Scientist: The surface that this nanobody covers belongs to the nickel-type superoxide dismutase maturation protease from Chloroflexota. What does it look like?

Colleague: It is mixed. Strands present greasy side chains alongside arginines and a glutamate, and loops rich in alanine and proline border them. A binder needs nonpolar side chains for the first and well-placed charges for the second. Everything here, structures and outcomes alike, is computed: the verdicts come from predicted interface scores, not from measured affinities.

Scientist: These are the two chains, each numbered sequentially from its first residue.

Target: MLAARVAERVRITGPSMEPVLRDGDRVLVNRLAYLLRRPRPGEVVLARVSTVPGGVTVKRIAAVEGSGHLILLGDNRAQSTDSRHFGAVPPRAVVGRVWYRYWPPQRRGRLPRPAVHAPATAPTRGGTTAGVAAPAGPAIMTVAGAEGPKRE
Starting nanobody, the first template: QVQLVESGGGLVQAGGSLTLSCVASGRTDTIVEMGWFRQAPGKEREFVAAIVVGIANPNYADSVKGRFTISRDDAKNTVYLQMNSLKPEETAVYYCAAARPVYDYRRPESYKYWGQGTQVTVSS

Co-folded model of the target and the binder:
């Protein structure tokens, strides 16, 4: 088993990484991102967390503790199950760095950093869903599978 | 283990602007949440704004939304509060606070570390 899997395709489910990642977004996970360097705050990762449904989640690194453990938070704090629930995660739990959204076409590209100076009057669009409260519950990420099943 | 020092307070005319700073020192690797609270004489300490220091995902009290901006300079362990269009009722001692990640970042009880406060006076 020496197959080098550089990238993994993952479909995002749930609201926890809004607005950067939305339900149905498809992203690339670089499984080699942390072989030669440590994860840094601000990076988005796919991580194994046994206590969440499905055993994996996509979250942003909010901090790296002195031990090397990662504090993971969702960008959508109100609708995220993250280190506030399951604590810091060891670096070995990280599957890889989520760095590129390849679907949908109109939002294709590298993941933007969240705004450090987010405007206090962040614009809302008519029919906005940014402030829509989803039922309280864990934000679950669906992993699309290692072999890249036929995509729609 | 963590010390927080506020600065930037002072006297400003209504409608004016002021920027507060909070410098964190000590064992800052344990701190993820930083925020600003204020306390007017005779009132309880109230939430103003909070930020996760590694994520640009700020949160604001409704009363300051659109006028105040919280931000961080990662290189300096410093959090800022830019206050615009200040009102006389915003006269208070402003406190910086810090904690590990918390569910209820709006409650003062969630924060373990506090600064000494800096006075902001908004004259009419």
């Amino acid at each position: 088993m020496l197959a080098a899997r550089v990238a993994e395709r993952v479909r995002i489910t749930g609201p926890s990484m809004e607005p950067v990642l939305r339900d149905g977004d498809r992203v690339l996970v670089n499984r080699l991102a942390y072989l030669l360097r440590r994860p840094r705050p601000g990076e988005v990762v796919l991580a194994r967390v046994s206590t969440v449904p499905g055993g994996v989640t996509v979250k942003r690194i909010a901090a790296v503790e002195g031990s090397g453990h990662l504090i993971l938070l969702g960008d959508n704090r109100a609708q995220s199950t993250d280190s506030r629930h399951f604590g810091a995660v060891p670096p070995r739990a990280v599957v890889g760095r989520v760095w590129y959204r390849y679907w949908p076409p109109q939002r294709r590209g590298r993941l933007p950093r969240p705004a450090v100076h987010a405007p206090a009057t962040a614009p809302t669009r008519g029919g906005t869903t940014a402030g829509v409260a989803a039922p309280a519950g864990p934000a679950i990420m669906t992993v699309a599978g290692a072999e890249g099943p036929k995509r729609e | 283990q963590v010390q927080l020092v506020e600065s930037g307070g002072g006297l400003v005319q209504a409608g004016g602007s002021l920027t507060l700073s909070c410098v964190a020192s000590g064992r800052t690797d344990t701190i993820v949440e930083m925020g600003w609270f204020r306390q007017a004489p005779g009132k309880e300490r109230e939430f103003v704004a909070a930020i996760v220091v590694g994520i640009a995902n700020p949160n604001y009290a409704d009363s300051v939304k659109g006028r105040f901006t919280i931000s961080r300079d990662d290189a300096k362990n410093t959090v800022y509060l830019q206050m615009n269009s200040l009102k006389p009722e915003e006269t208070a001692v402003y406190y910086c606070a810090a904690a590990r990640p918390v569910y209820d970042y709006r409650r003062p009880e969630s924060y373990k570390y506090w600064g000494q406060g800096t006075q902001v006076t908004v004259s009419s």

The first candidate joins V32D+E33Y, both in CDR1. In the template, V32 packs against target I71 and E33 forms a salt bridge with target R77. What happens?

Colleague: The pair is predicted to destabilize the complex strongly, so the template stays. The model finds no reliable placement for either new side chain. Probably the charges are now wrong: D32 brings an acid to a greasy contact, while Y33 has no negative charge to offer R77.

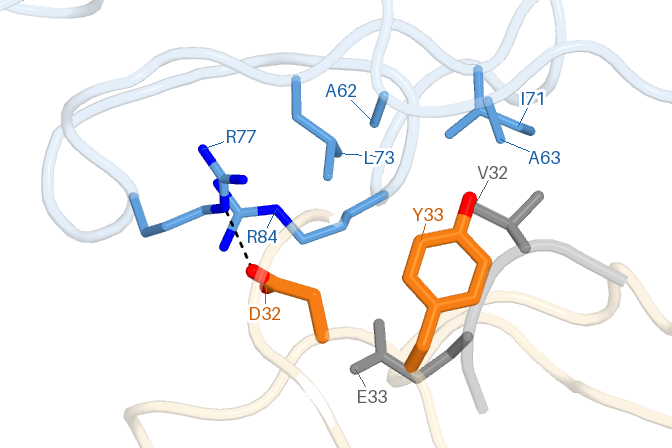
Close-up of V32D+E33Y, with the old side chains gray, the new ones orange and target residues blue, including I71 and R77. Dashes in these pictures mark polar contacts in a single prediction; the discussion ignores those that don't recur across predictions.

Scientist: Next is I55E+Y105I. I55, in CDR2, packs on target R60; Y105, in CDR3, only grazes R77.

Colleague: Again the complex is predicted to be strongly destabilized, and the template is kept. Neither new residue has a dependable pose. An acid near R60 might sound attractive, but E55 gives up a greasy side chain for a charged one, which may cost more than the attraction returns. Y105I could contribute too.

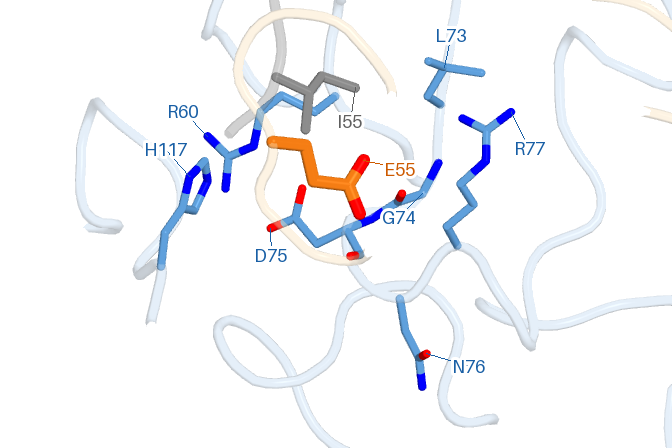
Close-up of I55E, with target residues R60, L73, D75 and R77 among those drawn.

Scientist: What about D29S+A56G? D29 in CDR1 lies at the fringe, just reaching target V64 and G66, and A56 in CDR2 packs on A115.

Colleague: This candidate is predicted to destabilize the complex, though less drastically, and the template holds. Neither swapped residue is placed with confidence. The contacts don't say which swap is responsible.

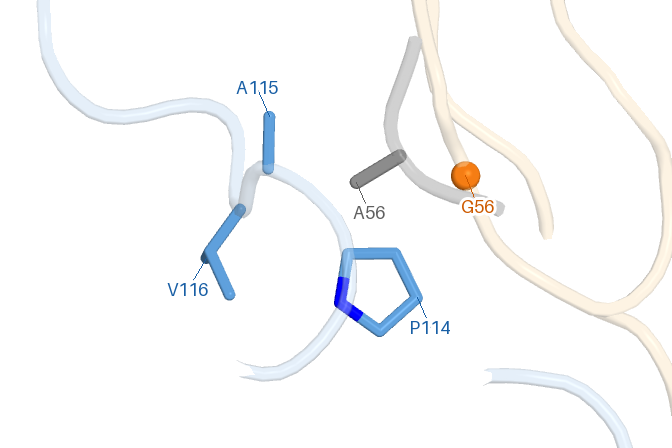
Close-up of A56G, with target residues P114, A115 and V116.

Scientist: Then N57L+Y103S. N57 in CDR2 has a marginal contact with target D75. Y103 in CDR3 does more: its side chain hydrogen-bonds to the backbone of R84 and packs on R84 and H85.

Colleague: Stability is predicted to be essentially unchanged, so the template is retained. L57 finds no lasting partner, S103 merely brushes R84, and the backbone hydrogen bond from V102 to R77 disappears. Such losses without a penalty suggest that Y103's contacts add little in this pose.

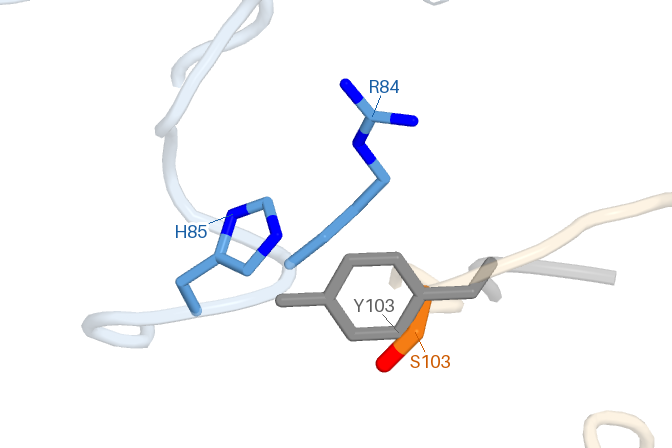
Close-up of Y103S, with target residues R84 and H85.

Scientist: A56S+R100I comes next. A56 still packs on A115, and R100 in CDR3 holds a salt bridge with target E65.

Colleague: A strong destabilization of the complex is predicted; neither swap is carried forward. Both new side chains lack a trustworthy position. Isoleucine has no charge to pair with E65, a likely part of the problem, but the pair doesn't isolate it.

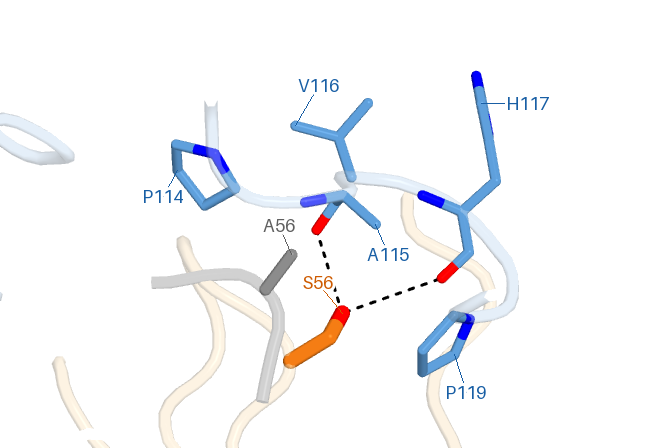
Close-up of A56S, with target residues P114, A115, V116, H117 and P119.

Scientist: Now a single swap, P101Q. P101 is in CDR3 and packs on target I71.

Colleague: That one change is predicted to destabilize the complex strongly, and P101 stays in the template. Q101 has no well-defined pose. The likely reason is polarity: glutamine is a poorer match than proline for a greasy isoleucine.

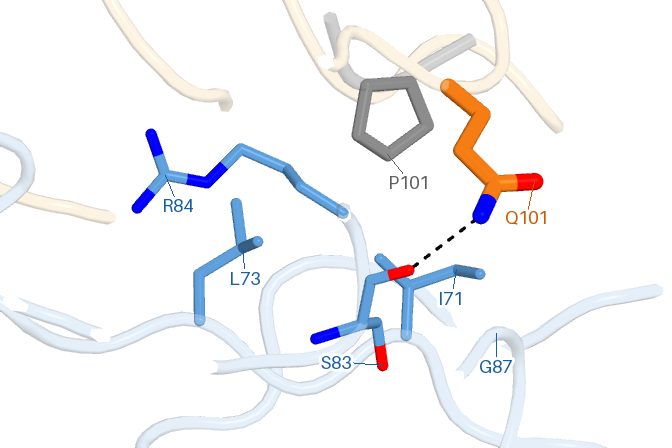
Close-up of P101Q, with target residues I71, L73, S83, R84 and G87.

Scientist: A56I+R100P revisits two positions, with A56 against A115 and R100 paired with E65.

Colleague: The complex is predicted to be strongly destabilized here as well, leaving the template untouched. The model is unsure where either new side chain goes. Proline, like isoleucine, cannot supply the positive charge facing E65, though A56I may share the blame.

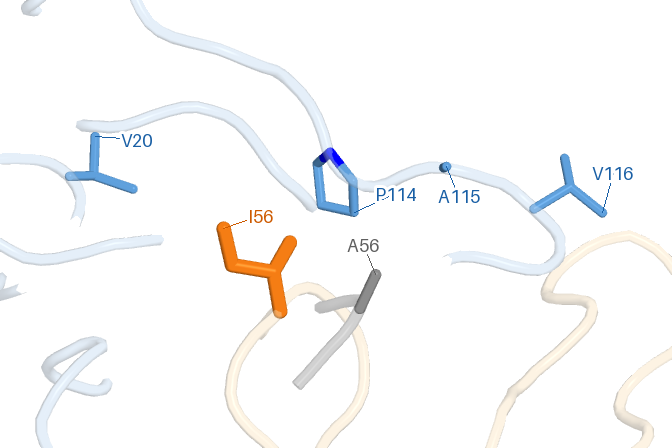
Close-up of A56I, with target residues V20, P114, A115 and V116.

Scientist: And E33D+A56F? E33 has its salt bridge with R77, and A56 its packing on A115.

Colleague: Predicted stability stays about level, so the template doesn't change. D33 keeps the salt bridge and F56 still packs on A115. The pose shifts: T30 gains E65, I55 gains P114 and P101 gains R84, while Y103 loses its hydrogen bond to R84's backbone. Aspartate carries the same charge as glutamate, which probably explains why the link to R77 survives.

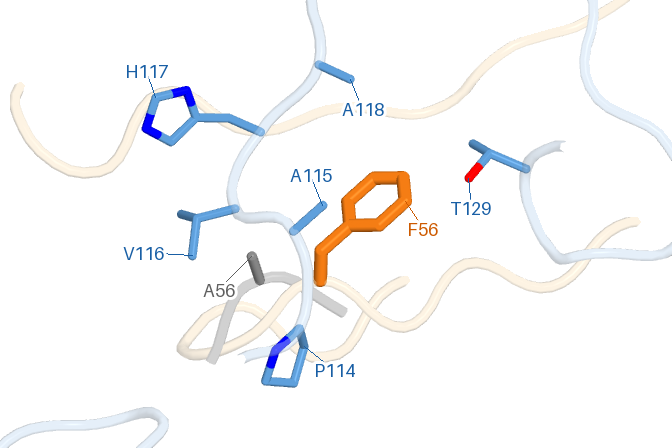
Close-up of A56F, with target residues P114, A115, V116 and H117 among those drawn.

Scientist: I55R stands alone. I55 packs on target R60.

Colleague: It is predicted to destabilize the complex strongly, and I55 remains. R55 has no settled position. Placing a positive charge near R60 probably invites repulsion, and the greasy side chain is lost as well.

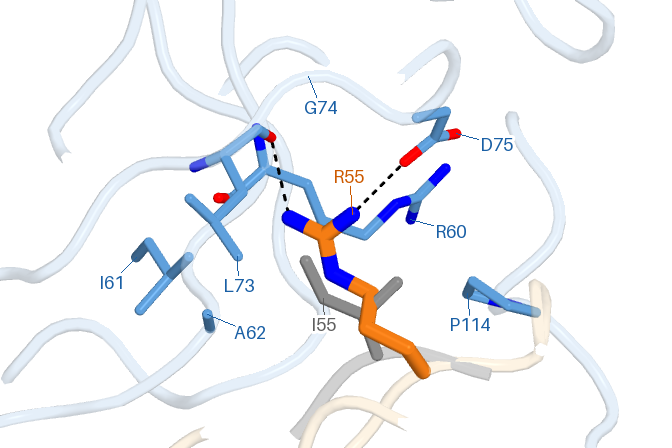
Close-up of I55R, with target residues R60, A62, L73, D75 and P114 among those drawn.

Scientist: Consider N57M+V102P. N57 hardly reaches D75, and V102 in CDR3 makes a backbone hydrogen bond to R77.

Colleague: This candidate is predicted to stabilize the complex and becomes the template, carrying M57 and P102. M57 packs on R77 and P114, while P102 only skims R84. The binder shifts, giving up I55's packing on R60, R100's salt bridge with E65 and Y103's hydrogen bond to R84's backbone. Methionine's larger, greasier side chain may help at 57, but the two swaps are not separated.

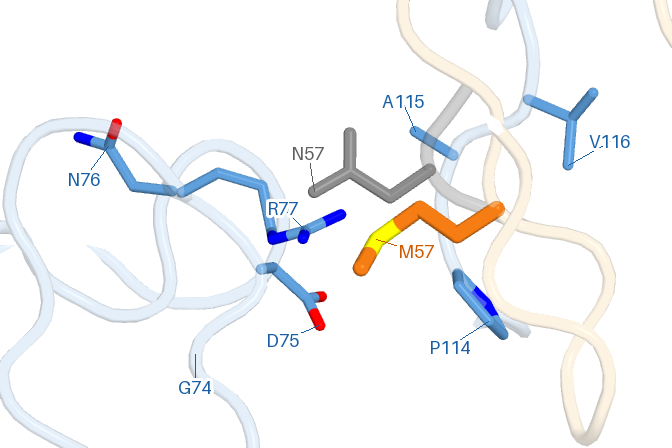
Close-up of N57M, with target residues D75, R77, P114 and A115 among those drawn.

Scientist: On that template, I55A+Y105Q. I55 now packs on target P41 and A62, and Y105 packs on R77.

Colleague: The prediction is a strongly destabilized complex, so both swaps are dropped. Neither residue has a clear pose. Alanine is probably too small to replace isoleucine's greasy surface, and glutamine lacks tyrosine's aromatic ring; the pair leaves their shares unknown.

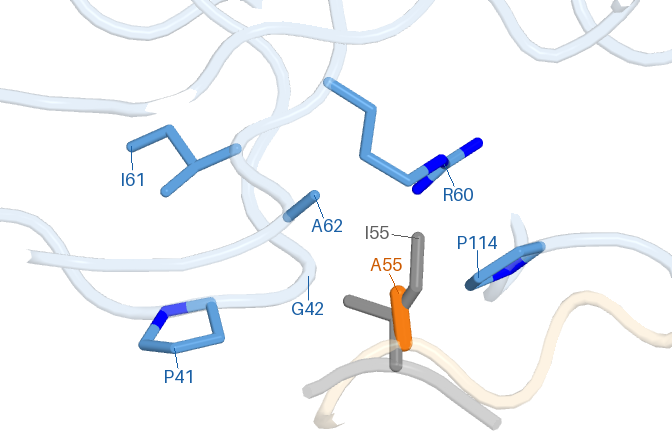
Close-up of I55A, the variant laid onto the earlier design's pose, with target residues P41, R60, A62 and P114 among those drawn.

Scientist: A56G+P58T stays in CDR2. A56 now has only a weak contact with V116, whereas P58 packs on it.

Colleague: The pair is predicted to stabilize the complex, so G56 and T58 join the template. G56 lightly touches A115, and T58 has no steady partner. With a shift in pose, M57 adds packing on D75 and P101 on S83. Those gains may matter, but the contacts don't settle which swap helps.

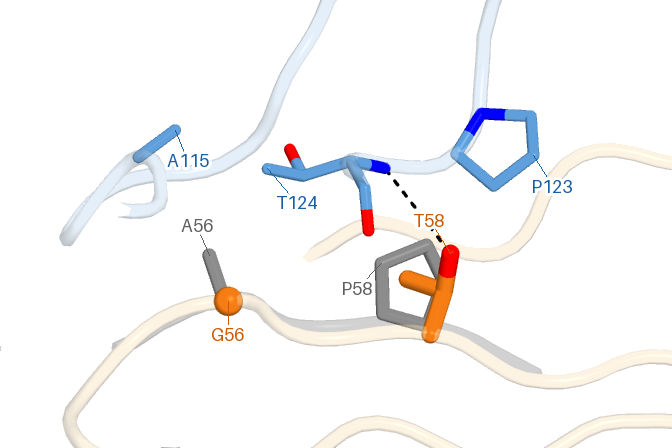
Close-up of A56G+P58T, the old binder laid onto the new pose, with target residues A115, P123 and T124.

Scientist: V52N is another single swap. V52, in CDR2, packs on target L73.

Colleague: It is predicted to destabilize the complex strongly; the template keeps V52. N52 is not placed reliably. A polar asparagine probably suits greasy L73 less well than valine does.

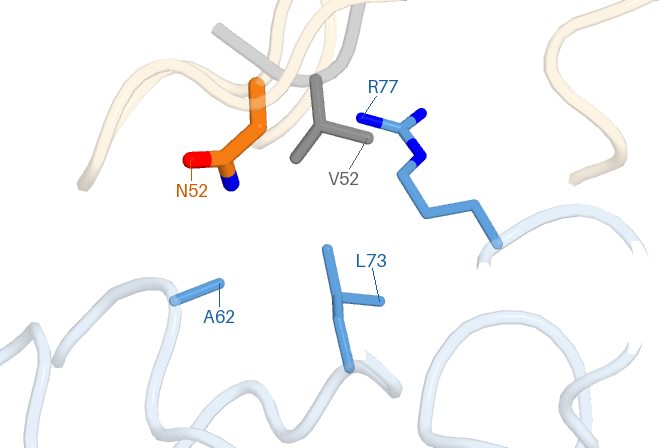
Close-up of V52N, with target residues A62, L73 and R77.

Scientist: What does M57Y do? M57 packs on D75 and R77.

Colleague: The complex is predicted to be strongly destabilized, and M57 stays. Yet Y57 gains contacts: hydrogen bonds to R60 and D75, plus packing on D75, R77 and P114. Y103 also gains a backbone-to-backbone hydrogen bond with R84, while P101 loses I71. That loss may count, but the contacts don't really explain so large a drop.

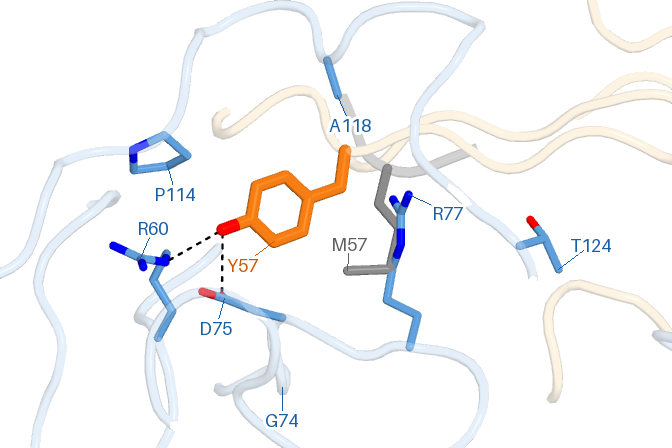
Close-up of M57Y, with target residues R60, D75, R77 and P114 among those drawn.

Scientist: Y103R, then. In this template, Y103 packs on R84, so the swap brings an arginine towards an arginine.

Colleague: It is predicted to stabilize the complex strongly, and R103 enters the template. Its recorded contact is a backbone hydrogen bond to R84, not one from the new side chain. The pose shifts: I55 gains G42 and R100 regains its salt bridge with E65, while M57 loses D75 and R77 and P101 loses S83. The restored charge pair may be part of the benefit.

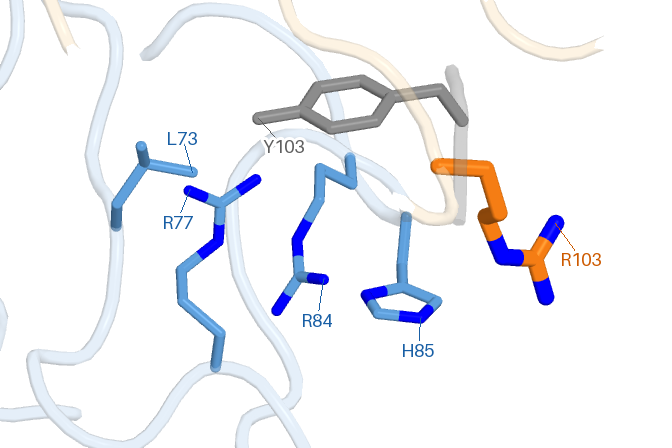
Close-up of Y103R, with target residues L73, R77, R84 and H85.

Scientist: And G56W+Y105F? G56 lightly touches A115, V116 and H117, and Y105 packs on R77.

Colleague: The pair is predicted to destabilize the complex, so neither swap is kept. W56 makes only faint contact with A115 and V116, F105 still packs on R77, and M57 regains D75. Tryptophan's bulk seems to buy no firm contact, but the contacts don't explain the decline.

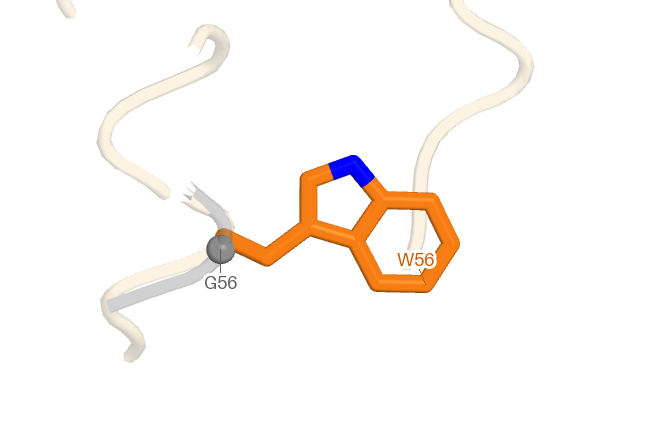
Close-up of G56W, with no target residue close enough to be drawn.

Scientist: So which design ends up best?

Colleague: The template with R103, which is predicted to be far more stable in complex than the start. It carries A56G+N57M+P58T+V102P+Y103R.

Final nanobody: QVQLVESGGGLVQAGGSLTLSCVASGRTDTIVEMGWFRQAPGKEREFVAAIVVGIGMTNYADSVKGRFTISRDDAKNTVYLQMNSLKPEETAVYYCAAARPPRDYRRPESYKYWGQGTQVTVSS

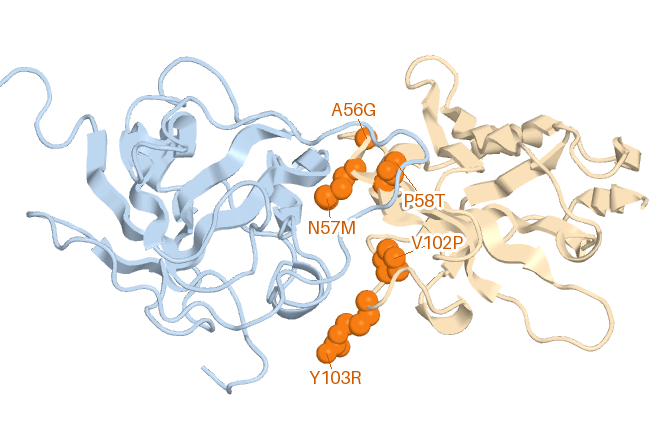
The whole final complex, with the target pale blue, the binder pale orange and the side chains that differ from the start as orange spheres.

Scientist: What does this target want from a binder?

Colleague: The predictions favor a greasy core with charges at set points. V52 faces A62 and L73, P101 faces I71, L73 and R84, and I55 reaches P41, G42, A62 and P114. Single swaps to polar or charged residues at these positions all fare badly. V32, against A63 and I71, seems to follow the same rule, though it is tested only in a pair.

For charge, an acid at 33 suits R77, and aspartate appears tolerated. R100 suits E65, though one template improves without that salt bridge, so it helps rather than decides. Y105 packs on R77; an aromatic ring there looks sensible, but no candidate isolates it.

Position 57 favors methionine over tyrosine, even though tyrosine makes more contacts. Arginine at 103 is favored, with its recorded hydrogen bond coming from the backbone. Glycine at 56 appears in both a losing and a winning pair, so its value depends on context or partner. What to avoid is clearer: polar or charged swaps in the greasy core, and trusting a longer contact list by itself.